# Fitting a nanobody to the helical face of a CdiI immunity protein

This site asks a binder to do two kinds of chemistry at once: cover the exposed aromatic rings of W34 and Y93, and accommodate the charged groups around them, among them D33, R92 and R99. The target is a CdiI immunity protein domain-containing protein from Desulfurobacteriaceae, and the binder is a nanobody. The structures, and every verdict on whether binding rises, falls or holds, come from computation rather than measurement.

Target sequence: MDYEKEKLFEEKFPFFFSLLGAFAYGVEEGKSDWDIVREEVTDCESARKLLAEIEEFLSNNPAQFEHTISDVANYYFDDTNAFLRWIEQIKRYVETVKRQLCGG

Starting nanobody: QVQLQESGGGLVQAGGSLRLSCAASGSTGDIFEMGWYRQAPGKQRELVAAIDILGDTTYANSVKGRFTISRDNAANTVYLQMNSLKPEDTAVYYCNVEVVTSGGPARDYWGQGTQVTVSS

Co-folded model of the target and the binder:
Amino acid sequence: MDYEKEKLFEEKFPFFFSLLGAFAYGVEEGKSDWDIVREEVTDCESARKLLAEIEEFLSNNPAQFEHTISDVANYYFDDTNAFLRWIEQIKRYVETVKRQLCGG
Amino acid sequence: QVQLQESGGGLVQAGGSLRLSCAASGSTGDIFEMGWYRQAPGKQRELVAAIDILGDTTYANSVKGRFTISRDNAANTVYLQMNSLKPEDTAVYYCNVEVVTSGGPARDYWGQGTQVTVSS
Repeated sequence: MDYEKEKLFEEKFPFFFSLLGAFAYGVEEGKSDWDIVREEVTDCESARKLLAEIEEFLSNNPAQFEHTISDVANYYFDDTNAFLRWIEQIKRYVETVKRQLCGG
Repeated sequence: QVQLQESGGGLVQAGGSLRLSCAASGSTGDIFEMGWYRQAPGKQRELVAAIDILGDTTYANSVKGRFTISRDNAANTVYLQMNSLKPEDTAVYYCNVEVVTSGGPARDYWGQGTQVTVSS
């Protein structure tokens, strides 16, 4: 684990980091990725900030953090494309929850 | 494993209606999105309509106002009500479900397809 890279990620993306940490425990409890997002993102403002962080992350060489995210979320990715597809999927879940929390 | 059973296709005159159904069974877990795609001979498969776990819908422009998608979450079943059918709607219609996973990409499952033929 690259502790310095993890700290940089957390400082830059605090809401995304917190969500990723919830995945590490949610799978052991039998929760789906949708359940984890829905339970962790509980208000409109947090949803908006989280989505903005994911969008910025995706625009700025996201593959550089693949190993960091794998460690924080305790998930294994077969390749970089699988990693990126998973992030896009999490973004879709956050967008969906945001619509519900922000009234549309 | 998830299995999809499609029904409701057939031959209909232009201006007529059909209702497609697709029931998902097996180890479905959470189904985030259900939808219908269609493929005419010599063309690429295209999205017709989709409905997500919260009930939000998406439609292809060519079917807006004529087709209605709905889902019954208790039955894990998606429906496509197709009204004012045109010969251009002739295609094989495929059910798709997107199943949420834990710690990985969602899984897509596809039906075998049901033929819809609209005669002029």

Numbering runs sequentially along each chain rather than by an antibody scheme. Each round edits the parent sequence, meaning the best design so far. Edited positions always belong to the binder.

## Round 1: F32H/G104P

F32 in CDR1 lies against target W34, R92, Y93 and T96, while the backbone of G104 in CDR3 hydrogen-bonds to target Q89. In a word, the prediction for F32H/G104P is worse, and by a wide margin.

H32 keeps both aromatic neighbors and hydrogen-bonds to T96, but leaves R92, which also loses its salt bridge to binder E33. P104 trades the Q89 bond for contact with target Y75, F77 and W86. Either a more polar ring or a stiffened loop could be responsible. Neither edit is kept.

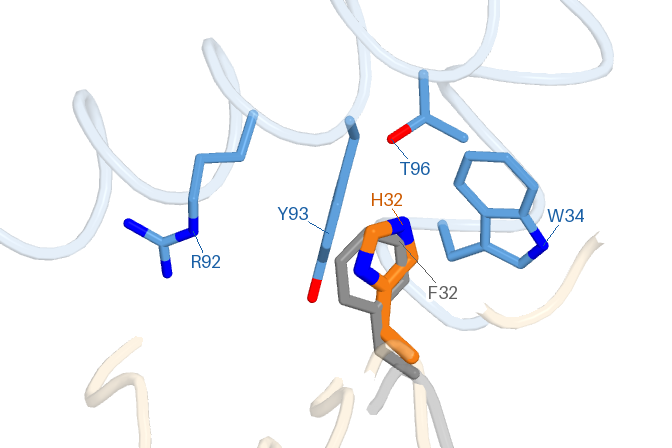
F32H beside target W34, R92, Y93 and T96, with the old side chain gray, the new one orange and target residues blue. These views use one predicted model apiece and draw its polar contacts as dashes; some don't hold up in repeat predictions, and the text doesn't count them.

## Round 2: V100Y/G103W

In CDR3, V100 rests on target S32, D33, W34 and Y93, and the G103 backbone bonds to target D33 and Y75. With V100Y/G103W, predicted affinity falls steeply.

W103 reaches a hydrophobic patch that includes target F23, V27, F77 and W86, but Y100 retains only Y93, and the loop's hydrogen bonds to target K31 and Y75 disappear. Two bulky rings probably displace the loop, though their effects cannot be separated. The parent sequence stands.

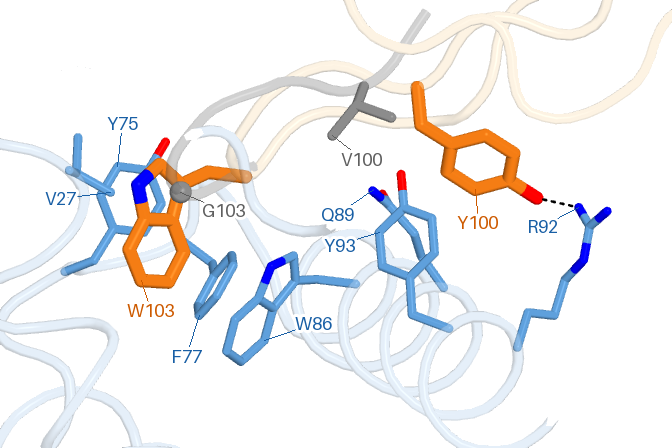
V100Y/G103W with target V27, Y75, F77, W86, Q89, R92 and Y93.

## Round 3: A106P

A106, late in CDR3, makes a backbone hydrogen bond to target Q89. Set against the parent sequence, A106P comes out level in predicted binding.

Proline packs against Q89 instead. Binder G104 also loses its bond to Q89, while binder E98 gains one, so the exchanges may cancel. Alanine stays.

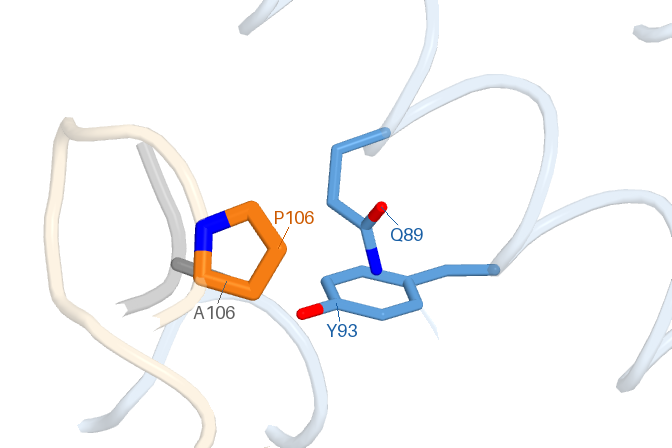
A106P near target Q89 and Y93.

## Round 4: D56T

D56 in CDR2 forms a salt bridge with target R99. Modeled here is D56T, which appears to leave binding unaffected.

Threonine only grazes R99. Binder D52 pairs with the same arginine, which may make a second acid dispensable. The edit is not carried forward.

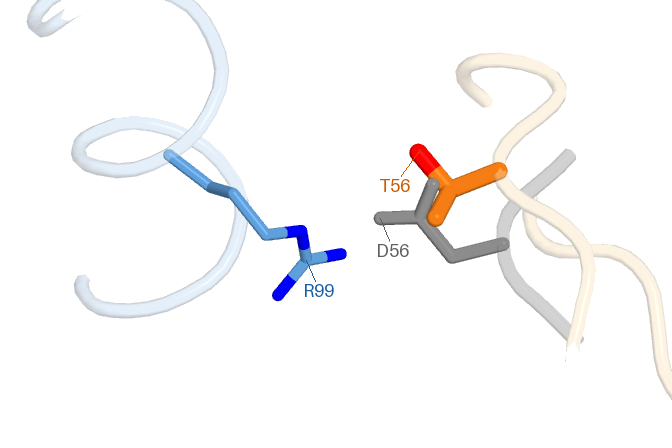
D56T beside target R99.

## Round 5: T101V

T101 in CDR3 shares a backbone-to-backbone hydrogen bond with target D33. For predicted binding, T101V is beneficial.

Valine has threonine's branched shape without the hydroxyl. It makes little contact with D33, binder G104 loses its bond to target Q89, and binder P105 settles against target R85. These contacts do not readily explain the gain. T101V enters the parent sequence.

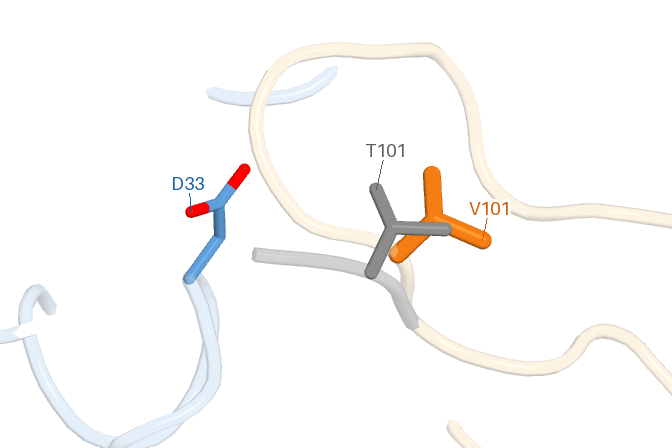
T101V beside target D33.

## Round 6: L54F

L54 in CDR2 nestles against target W34, T96 and Q100. With L54F in place, binding is expected to drop far below that of the parent sequence.

Phenylalanine touches the same three residues. Elsewhere, binder D30 loses a hydrogen bond to target S32, and binder P105 gains contact with target W86. The larger ring may shift how this particular sequence sits, but the contacts give no clear cause. Leucine is retained.

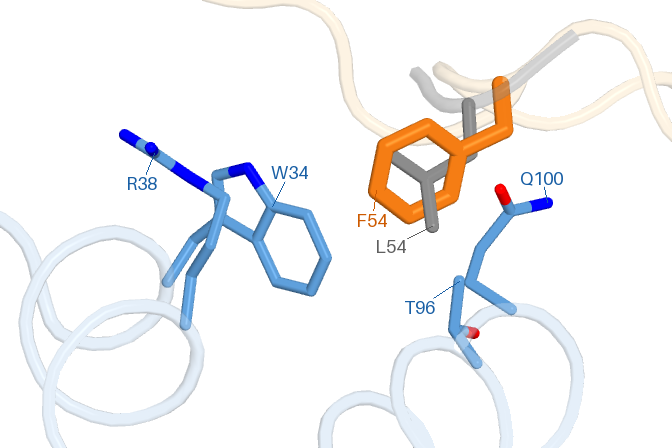
L54F with target W34, R38, T96 and Q100.

## Round 7: V100P

Binder V100 spans target S32, D33, W34 and Y93. My one-word summary of the prediction for V100P is better.

Proline confines itself to the two aromatics, and binder V101 recovers the backbone bond to D33, although binder L54 slips off W34 and binder D30 loses its bond to S32. A compact, rigid residue plausibly holds CDR3 in a shape that suits this surface. V100P joins T101V in the parent sequence.

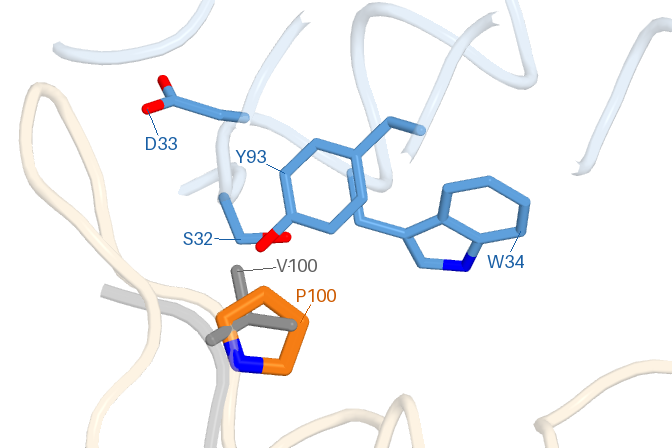
V100P against target S32, D33, W34 and Y93.

## Round 8: F32R

The ring of binder F32 contacts target W34, R92, Y93 and T96. F32R replaces it with a charged side chain, and computed affinity falls sharply.

The arginine still meets W34 and Y93 and hydrogen-bonds to T96, but it brings positive charge close to R92, whose salt bridges to binder E33 and E98 both vanish. Repulsion is a likely contributor. As with histidine, a bond to T96 seems poor compensation for the phenyl ring. F32 stays.

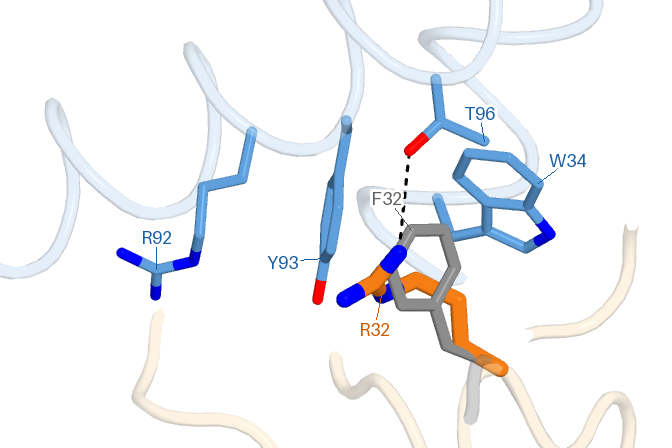
F32R among target W34, R92, Y93 and T96.

## Round 9: S102A

S102 in CDR3 hydrogen-bonds to the backbone of target K31. Compared with the parent sequence, S102A is predicted to bind about equally well.

Alanine loses that bond and merely brushes target V27, K31, S32, D33 and Y75. The hydroxyl seems to add little, perhaps because water is an equally good partner. Serine remains.

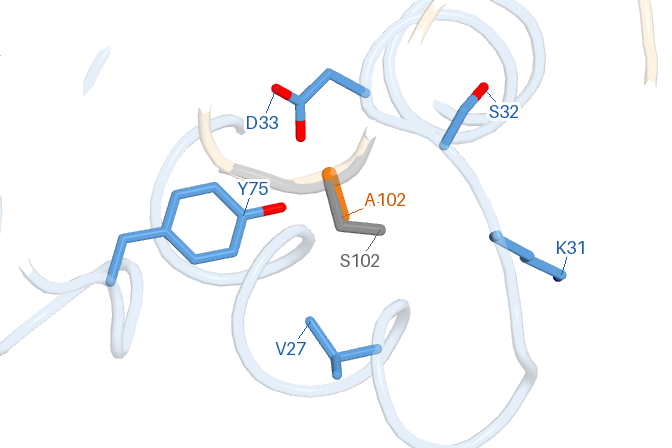
S102A near target V27, K31, S32, D33 and Y75.

## Round 10: S102D

S102D puts a carboxylate in place of the hydroxyl that bonds to target K31. In the model, it appears to impair binding severely.

Aspartate makes only glancing contacts, and binder A106 loses its bond to target Q89. Since alanine manages without the K31 bond, I suspect the cost of an unpaired negative charge near target D33. The edit is dropped.

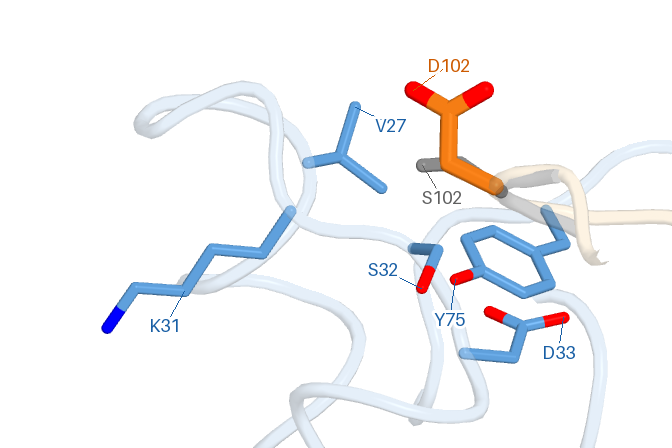
S102D near target V27, K31, S32, D33 and Y75.

## Round 11: S102F

S102F replaces the same small partner of target K31 with a large hydrophobic ring. For binding, it is predicted to be harmful, though less so than aspartate.

The ring finds target G26, V27 and I36, and binder G104 gains a backbone bond to target D33, but A106 again loses its bond to Q89. Accommodating the bulk may distort the loop more than the packing repays. The parent sequence is unchanged.

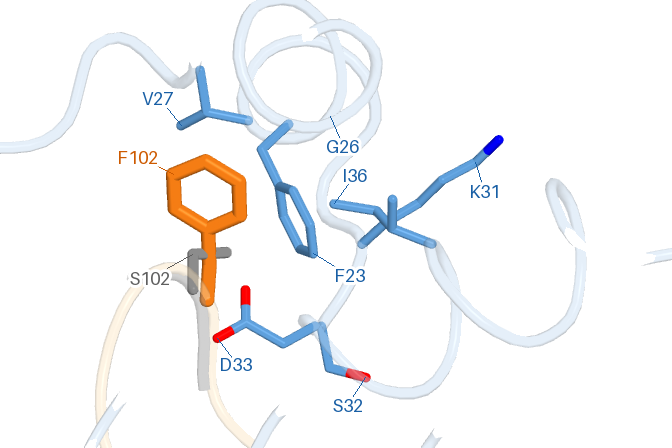
S102F with target F23, G26, V27, K31, S32, D33 and I36.

## Round 12: D52M

D52 in CDR2 is one of two acids paired with target R99. With D52M, binding is expected to stay level.

Methionine gives up the salt bridge and leans on target T96, while binder L54 regains target W34. That packing may offset the loss, especially with binder D56 still serving R99. The edit is not adopted.

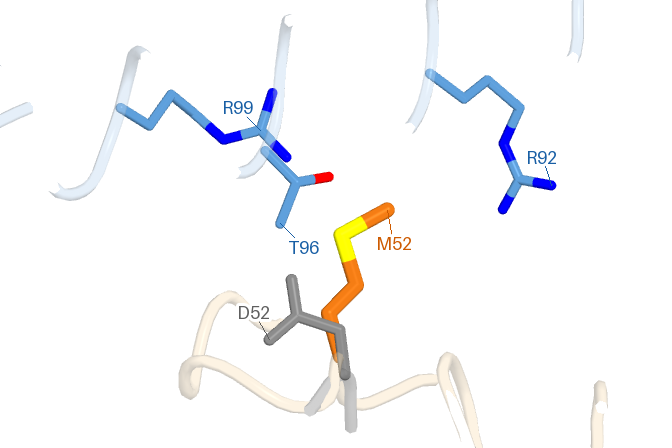
D52M near target R92, T96 and R99.

## Round 13: D56N

D56N keeps the shape of the other acid on target R99 but removes its charge. In a word, the predicted effect is neutral.

Asparagine rests against R99 without a salt bridge. Together with D56T and D52M, this suggests that either acid can be spared while the other remains. Both stay in the parent sequence.

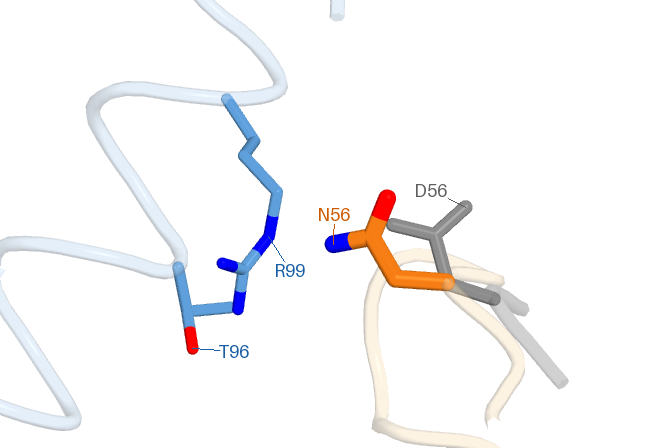
D56N near target T96 and R99.

## Round 14: E33G/A106K

E33 in CDR1 forms a salt bridge with target R92, and the A106 backbone bonds to target Q89. Under E33G/A106K, predicted affinity drops a long way.

G33 has no stable contact with the target, whereas K106 keeps the backbone bond and also packs against Q89. The missing salt bridge is a natural suspect, but glycine's flexibility or a lysine near the target's arginines could also matter. Both edits are discarded.

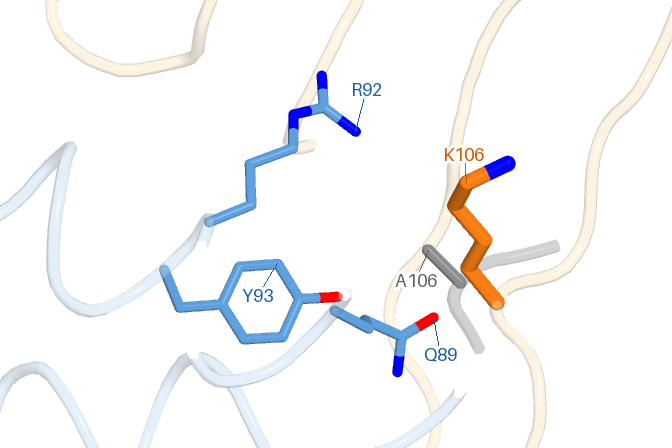
A106K near target Q89, R92 and Y93.

## Round 15: E33D

E33D shortens the CDR1 acid that pairs with target R92. Benchmarked against the parent sequence, it gives much the same predicted binding.

The aspartate still reaches R92, while binder D30 gains contact with target W34 and binder P105 leaves target R85. Side-chain length seems to matter little while the charge pair survives. Glutamate is kept.

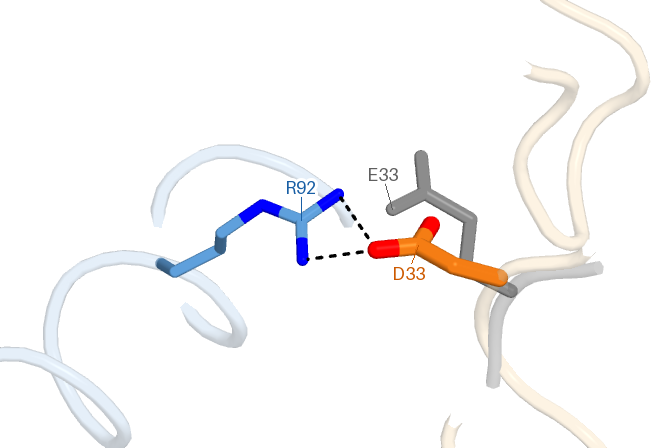
E33D beside target R92.

## Round 16: L54F/P105L

Binder L54 now touches target T96 and Q100, and P105 in CDR3 rests on target R85. The edits modeled here, L54F/P105L, appear to enhance binding.

F54 spans target W34, R38, T96 and Q100, L105 stays on R85, and binder G104 recovers its bond to target Q89. L54F alone fared badly in round 6, but here it is accompanied by both P100 and L105. A reshaped CDR3 may let the ring sit better, though neither new edit can take sole credit. Both are kept.

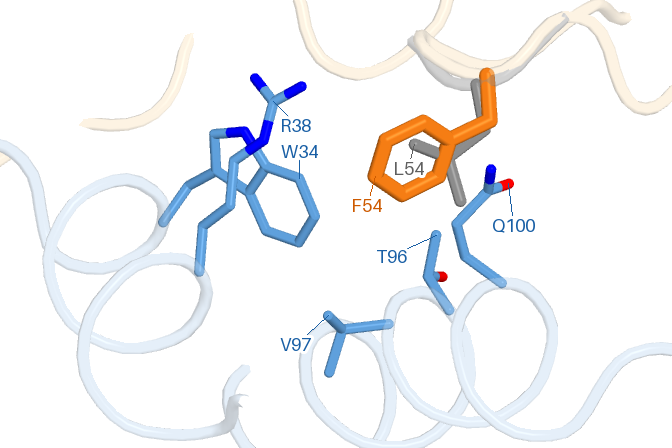
L54F with target W34, R38, T96, V97 and Q100.

## What the predictions favor

The best design overall carries L54F/V100P/T101V/P105L. It is predicted to bind far better than the starting nanobody, and its interface is modeled with confidence.

Final nanobody: QVQLQESGGGLVQAGGSLRLSCAASGSTGDIFEMGWYRQAPGKQRELVAAIDIFGDTTYANSVKGRFTISRDNAANTVYLQMNSLKPEDTAVYYCNVEVPVSGGLARDYWGQGTQVTVSS

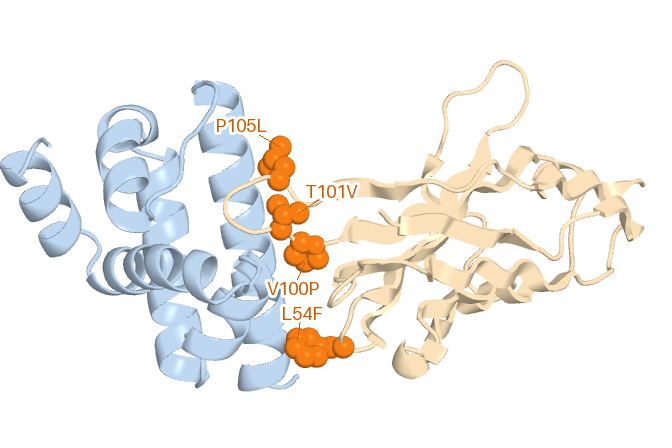
The whole final complex, with the target pale blue, the binder pale orange and side chains that differ from the start as orange spheres.

The predictions favor hydrophobic cover for target W34 and Y93: phenylalanine at binder position 32 and a compact proline at 100, with I53 also on W34. Both designs with a polar or basic residue at 32 do poorly. Phenylalanine at 54 is favored only in combination, alongside P100 and L105.

Around that core, target R92 is met by binder E98 and an acid at 33, where either length serves. Target R99 tolerates losing the acid at 52 or at 56, but removing both is untested.

CDR3 grips target D33, Y75 and Q89 through its backbone. The models favor valine at 101 and a small, uncharged residue at 102, and give no reason to replace the glycines at 103 and 104, which were changed only in paired edits. Avoid positive charge beside target R92, and an acid or a bulky ring at binder position 102.